Designing a minibinder against ribosomal protein bL27

The starting design is a 63-residue minibinder with two strands and two helices, set against large ribosomal subunit protein bL27 from Mycoplasma. Nothing here has been measured: every structure and outcome comes from computation.

Target sequence: MFDLQFFASKKGVGSTKNGRDSRPKYRGAKLSDGQFTNAGQIIYRQKGNVIYPGKNVGQGNDFTLFALKSGWVRYEPFGKGKKRVLVLENR

Starting binder sequence: QEDIIIAQDPNGKYYTYYQFLKMVQDYLEYLEGEDDDEYYDEQREVTREFIEKVKEKYKELQQ

Co-folded model of the target and the binder:
């Protein structure tokens, strides 16, 4: 039942993939509120700031949110009409 | 040597080491331009530590 996979994996030797993002961005990738995440996992893909980074969450120039720490994902209101996501390392 | 996948989302979309490290370093640069308050100080520290973990993971995967 438990899957202890790290956020990183190695592709097979001889793959044609290189260090570029060759795929379109997709909006289906997000972690649920209360879900456990490891450091380095992608929490939310977006095309703009729909969700803002909170504590222990970083954001890339493409607005993708990623976990800086292992812990539990929490979505919450942030100011007027905005949402943010944070990672709670205590539990 | 070769690009290694170091981060993936739950749907299998991925970042290579170069892409992910640059993304996190750019975030740190953003943080370094923000005010010196408790929140940003903590985020800077956490992000610096995380960058080192990414580099360490990459070295492990190069074997």
């Amino acid at each position: 039942m438990f899957d202890l996979q790290f956020f990183a994996s190695k592709k097979g030797v001889g793959s044609t993939k290189n260090g570029r993002d060759s795929r379109p961005k997709y909006r289906g990738a997000k972690l649920s509120d209360g879900q456990f995440t490891n450091a380095g996992q992608i929490i939310y893909r977006q095309k703009g700031n729909v969700i803002y980074p909170g504590k222990n969450v970083g954001q890339g120039n493409d607005f993708t949110l990623f976990a800086l720490k292992s812990g539990w994902v929490r979505y919450e209101p942030f100011g007027k009409g905005k949402k943010r996501v944070l990672v709670l390392e205590n539990r | 040597q070769e690009d290694i996948i170091i981060a993936q989302d739950p749907n299998g979309k991925y970042y290579t080491y170069y892409q992910f490290l640059k993304m996190v370093q750019d975030y740190l640069e953003y943080l370094e331009g923000e005010d010196d308050d408790e929140y940003y100080d903590e985020q800077r520290e956490v992000t610096r530590e995380f960058i080192e973990k990414v580099k360490e993971k990459y070295k492990e995967l190069q074997q």

From the binder's strands, D9 forms a salt bridge with target R45, and Y15 hydrogen-bonds to target R45, D62 and T64. On the first helix, binder F20, M23 and V24 gather around target F66, while binder Y27 lies along target G58 and Q59. On the second helix, binder Q43 hydrogen-bonds to the target backbone at G54, N56 and V57, and binder F50 rests against target A39, G40, F66 and L68.

All edits are to the binder. Each variant is made from, and compared with, the baseline, meaning the best design so far.

1. Would you expect I5Y, F20V and D26P to loosen this binder's hold on the target? Prediction: yes, it loosens, and the baseline stays. Y5 keeps the loop's contacts with target S9 and K11. On the first helix, V20 no longer reaches target G40 and F66, and P26 trades a hydrogen bond to target N61 for simple contact. Lost aromatic packing and a proline within a helix are both plausible costs.

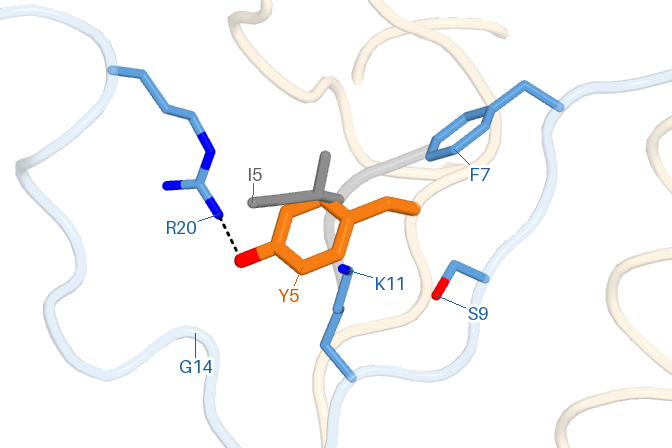
I5Y near target F7, S9 and K11, with the old side chain gray, the new one orange and target residues blue. These views use one predicted model apiece and draw its polar contacts as dashes; only those that persist from model to model count as bonds in the text.

2. What happens to affinity when A7M and F50L are introduced? Prediction: it holds about steady, and neither edit is kept. The binder shifts, and M7 on the first strand settles against target G40 and Q41, where alanine had little contact. L50 meets the same target residues as phenylalanine did, suggesting that this hydrophobic patch does not require a ring.

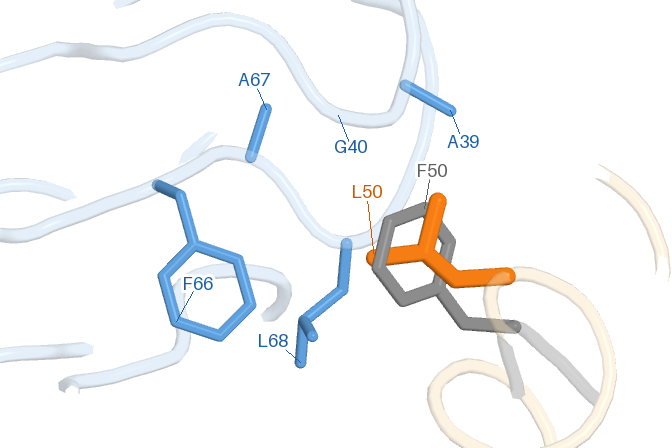
F50L beside target A39, G40, F66 and L68.

3. Can you tell whether Q43E and K59E affect binding? Prediction: they don't appear to, so the baseline stands. Both lie on the second helix, where position 59 has no lasting target contact. Lacking glutamine's amide donor, E43 loses the backbone hydrogen bonds to target G54 and V57 but retains the one to N56. New contacts, including its own with target K55, may compensate.

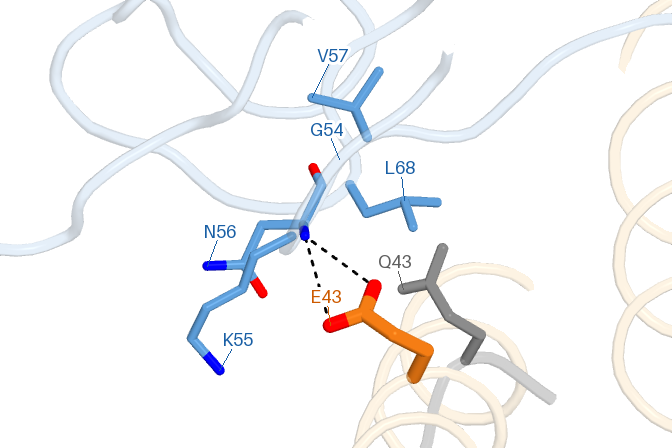
Q43E beside target G54, K55, N56 and V57.

4. Would you expect D9W and Q19D to weaken the binder's grip? Prediction: yes, it weakens, and both are discarded. Position 19, on the first helix, stays clear of the target. W9 lies against target I42, R45 and T64, but a neutral ring cannot replace the salt bridge to R45, which is the likelier cost. The binder also shifts, and its I5 loses a backbone hydrogen bond to target S9.

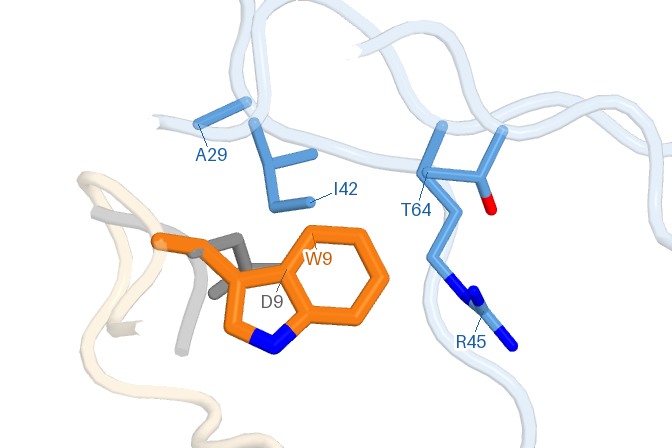
D9W beside target A29, I42, R45 and T64.

5. What becomes of affinity with D9Q and F50W? Prediction: it falls steeply, and the baseline remains. The variant cannot be placed reliably on the target, so there are no new contacts to read. Glutamine removes the charge that paired with target R45, and tryptophan may be too bulky for the patch around target F66 and L68. Either could be responsible.

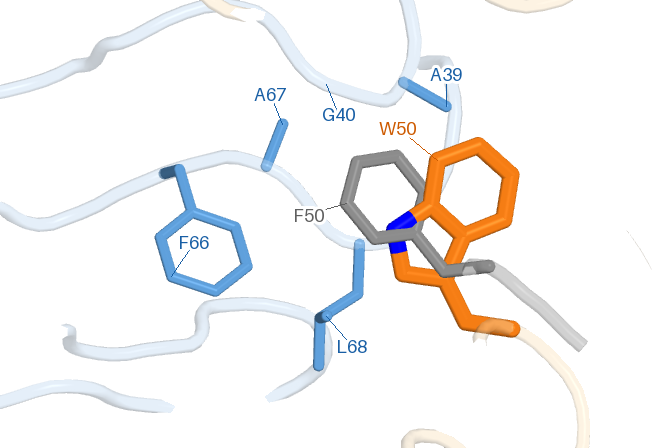
F50W with target A39, G40, F66 and L68.

6. Do I4V and Y39F alter how well the binder binds? Prediction: not noticeably, and neither is retained. Both original residues only graze the target. V4, in the opening loop, makes no lasting contact, while F39, on the second helix, leans on target G54. Elsewhere, binder E49 gains a salt bridge to target K69 and binder I5 loses its bond to target S9, changes that may cancel.

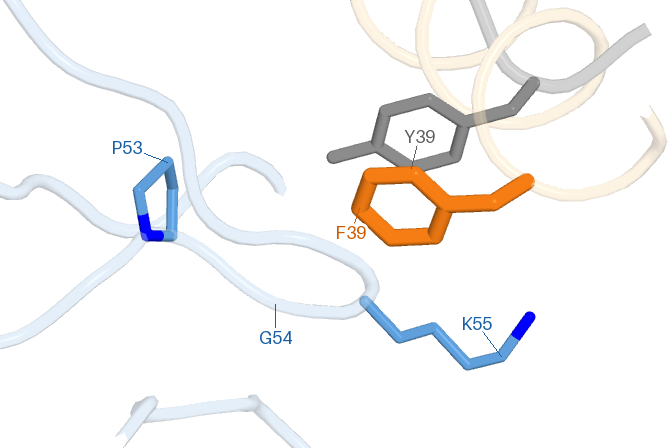
Y39F near target P53, G54 and K55.

7. Should N11Y and Y27L slacken the hold on the target? Prediction: yes, greatly, so the baseline is unchanged. The binder moves, and loop residue 11 exchanges target A29 for target Y26. L27 loses tyrosine's hydrogen bond to the backbone of target V57 and only brushes G58 and Q59. A flat ring probably covers this stretch better than a short, branched chain, though the loop edit may contribute.

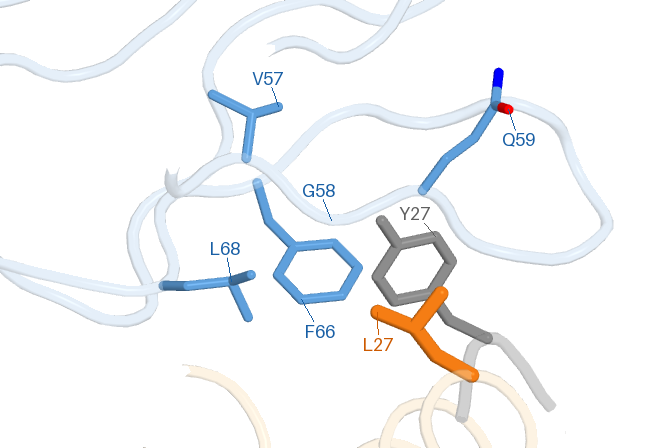
Y27L near target V57, G58, Q59 and F66.

8. How does affinity respond to Y27M and K57R? Prediction: it drops sharply, and the edits are set aside. No dependable binding arrangement emerges. K57R preserves the charge of a second-helix residue that touched target F6, whereas Y27M removes both the ring and the hydroxyl facing target V57 to Q59. This second poor result without an aromatic residue makes position 27 the stronger suspect.

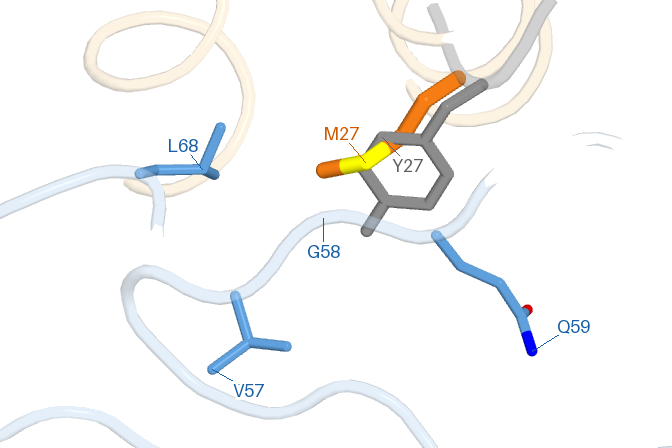
Y27M with target V57, G58, Q59 and L68.

9. Can you say whether P10F, Y27W and F50L affect binding? Prediction: they seem to, as binding improves, and all three enter the baseline. Loop residue F10 touches target L31 as proline did, and L50 keeps its hydrophobic partners. W27 gives up the hydrogen bond to target V57 but extends its packing from G58 and Q59 to P53 and L68. The binder shifts, losing the salt bridge between its E42 and target K55. The broader ring is an attractive explanation for the gain, but no variant tests it alone.

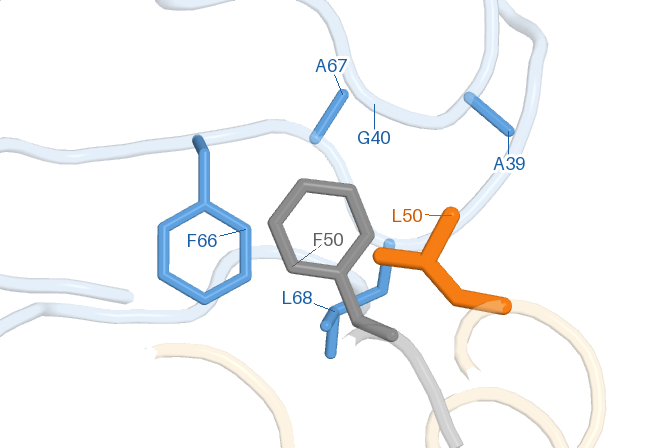
F50L beside target A39, G40, F66, A67 and L68.

10. Would you expect D3N, F10A and K57R to loosen the hold? Prediction: no, it is about the same, and the baseline stays. Loop position 3 has no lasting contact either way, A10 lets go of target L31, and R57 picks up target M1. The ring at position 10 thus seems dispensable. Arginine is tolerated at 57 here, which supports suspecting Y27M in variant 8.

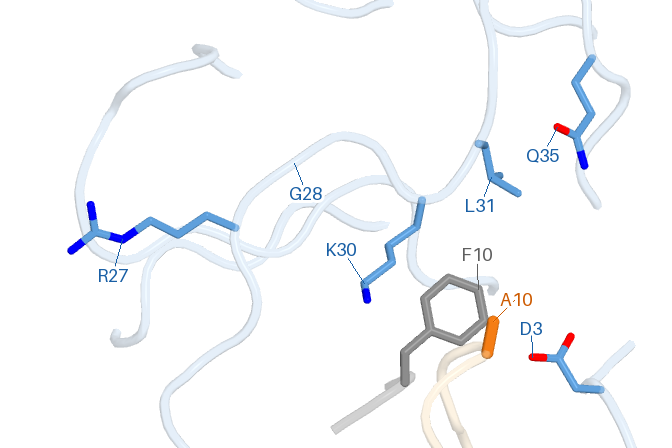
F10A near target G28, K30 and L31.

11. What happens to affinity when I5P and E60K are introduced? Prediction: it rises, and both join the baseline. Neither position holds a steady contact with the target before or after, so the contacts do not explain the gain. Proline might stiffen the opening loop, and lysine changes the charge near the end of the second helix, but any benefit from these is conjecture.

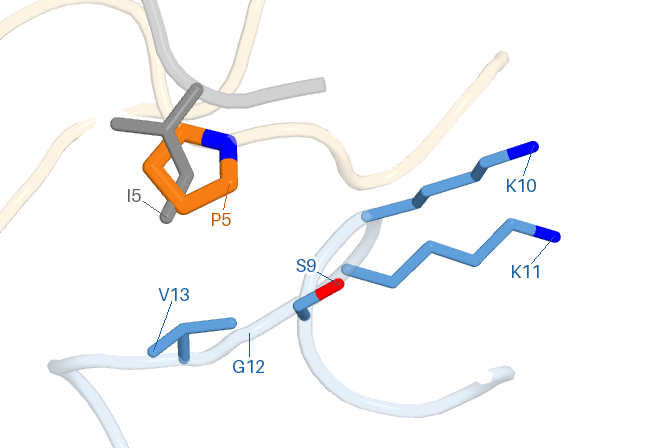
I5P near target S9, K10 and K11.

12. Do F20Y and L50K make a difference to binding? Prediction: yes, it weakens severely, and neither is kept. The variant has no reliable placement. Both original side chains pack against target G40 and F66, and the edits bring a hydroxyl and a positive charge to this largely nonpolar surface. Burying such groups without partners is costly and could account for the result.

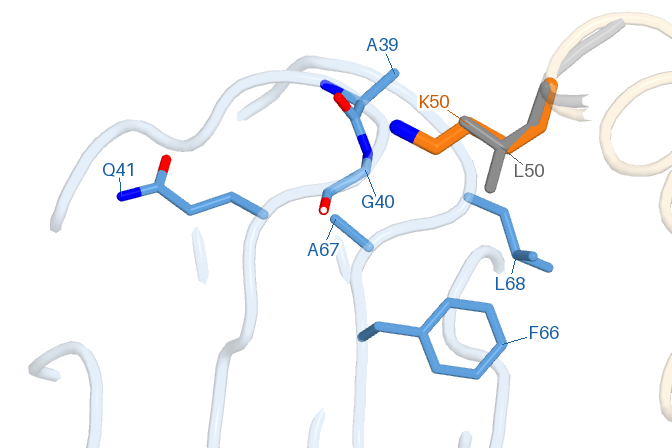
L50K, with the variant laid onto the earlier design's pose, near target A39, G40, F66 and L68.

13. Would N11D and V24Y relax the binder's grip? Prediction: yes, by a wide margin, so the baseline stands. D11 loses asparagine's hydrogen bond to the backbone of target K25. Y24 keeps valine's contact with target F66 and adds a backbone hydrogen bond to target G40, but the binder shifts and its Y15 parts from target I42 and D62. The larger side chain may gain its contacts by displacing others.

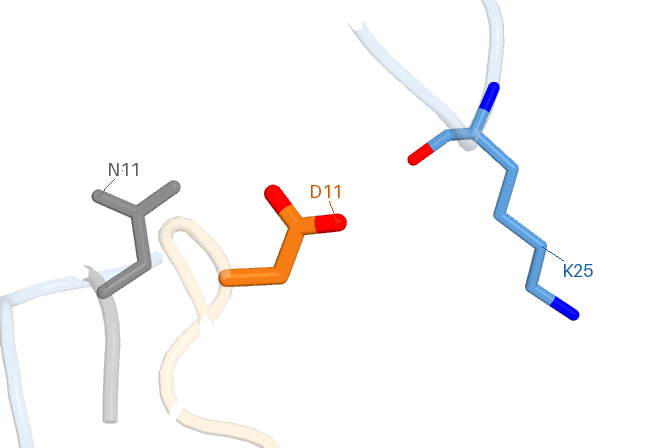
N11D, with the old binder laid onto the new pose, near target K25.

14. Where does affinity go with F10E and K13G? Prediction: it goes up, and the baseline takes both edits. E10 leaves target L31 but stays against K30 and hydrogen-bonds to its backbone. On the second strand, K13 had placed a positive charge close to target R45, and glycine removes it. Relieved repulsion and the new hydrogen bond could each help.

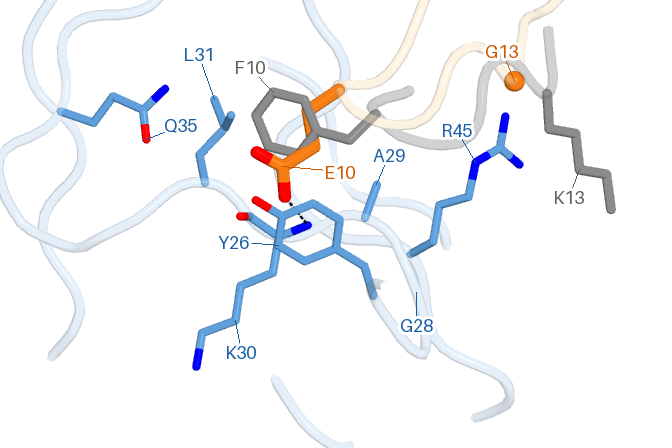
F10E and K13G near target A29, K30, L31 and R45.

15. Can you tell whether A7E, Y14K and E42G affect binding? Prediction: they seem to, as binding weakens, and none is retained. E7 gains a salt bridge to target R45, which K14 only skims, as tyrosine did. G42 removes a negative charge near target E89. Yet binder D9 loses its packing on target I42, and binder Y15 its packing on R45. Those losses, or a helix made floppier by glycine, may outweigh the better charge pairing.

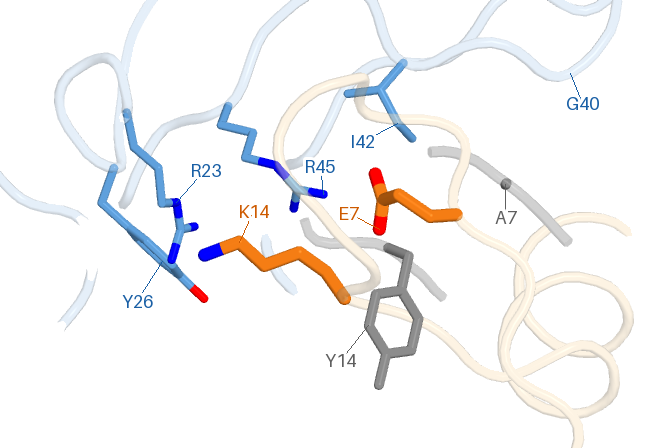
A7E and Y14K near target R23, G40, I42 and R45.

16. Would you expect D9Y and F20A to loosen the hold? Prediction: yes, it loosens, and the baseline remains. Y9 forfeits the salt bridge to target R45 and merely brushes R23, while A20 is too short to reach target G40 and F66. Binder I6 gains contacts with those last two residues, apparently without making up the loss. Both edits echo earlier setbacks at these positions.

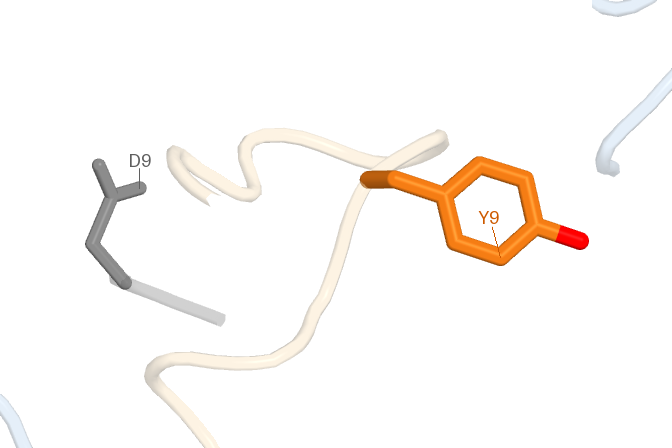
D9Y, with the old binder laid onto the new pose and no target residue close enough to be drawn.

17. What happens to affinity with Y15R, Y39N and L50N? Prediction: it falls heavily, and all three are dropped. No trustworthy arrangement is found. Y15R replaces a ring that packed and hydrogen-bonded around target R45 with a like charge. Y39N shortens a side chain that rested on target K55, and L50N puts a polar amide at the hydrophobic patch. Their separate shares are unknown.

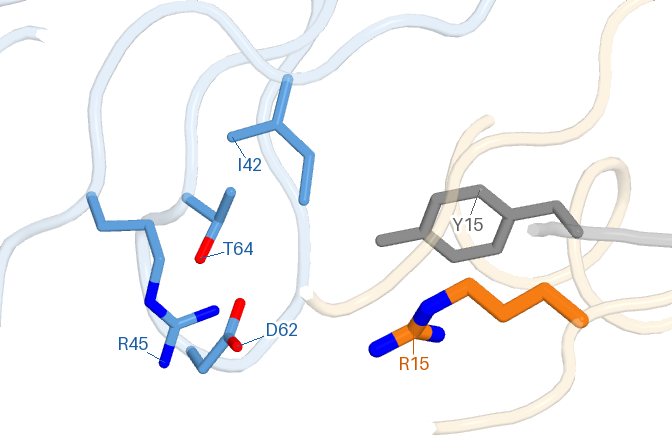
Y15R with target I42, R45, D62 and T64.

18. Do D9M and Q43H change how the binder binds? Prediction: yes, binding becomes much weaker, and the baseline stays. M9 makes no lasting contact, losing target A29, I42 and the salt bridge to R45. H43 keeps its contact with target K55 and the backbone bond to N56, though not the side-chain bond. Position 9 looks the likelier cause, since every variant replacing its aspartate fares worse, albeit always with other edits.

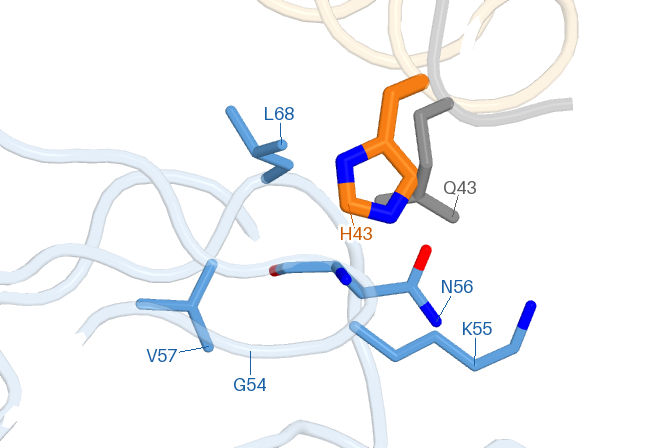
Q43H beside target G54, K55, N56 and V57.

The best design overall is variant 14, which carries I5P, P10E, K13G, Y27W, F50L and E60K relative to the start. It is predicted to bind far better than the starting design, and its interface is modelled with confidence.

Final binder sequence: QEDIPIAQDENGGYYTYYQFLKMVQDWLEYLEGEDDDEYYDEQREVTRELIEKVKEKYKKLQQ

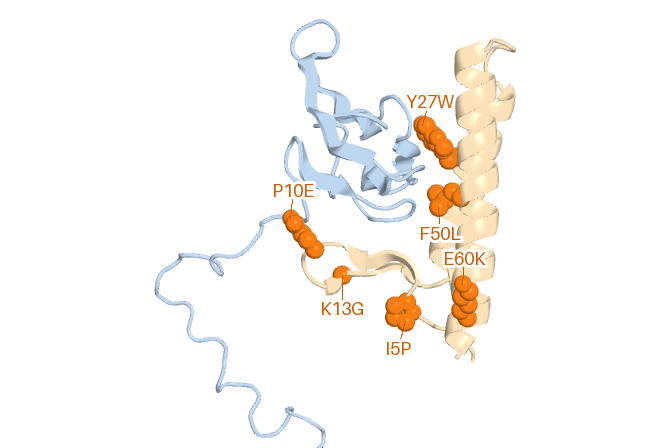
The whole final complex, with the target pale blue, the binder pale orange and the side chains that differ from the start shown as orange spheres.

What, then, does this target want from a binder? Because the edits come in groups, each preference is an inference. Around target R45, the predictions favor aspartate at binder position 9 for the salt bridge and tyrosine at 15 for packing and hydrogen bonds. Glutamate at 10 and the removal of lysine at 13 are favored as a pair.

Around target G40, F66 and L68, they favor nonpolar side chains of fitting size: phenylalanine at binder position 20, valine at 24, and leucine or phenylalanine at 50, with binder M23 and V46 packing alongside. Along target G58 and Q59, they favor an aromatic ring at binder position 27, tryptophan in the best design. Binder Q43 supplies hydrogen bonds to target N56, though glutamate also appears tolerated there.

The predictions argue against neutral replacements at binder position 9, small residues at 20, extra bulk at 24 or 50, non-aromatic residues at 27, and polar or charged groups facing target F66. They also give little reason to pursue a new contact that disturbs those already made by binder D9 and Y15.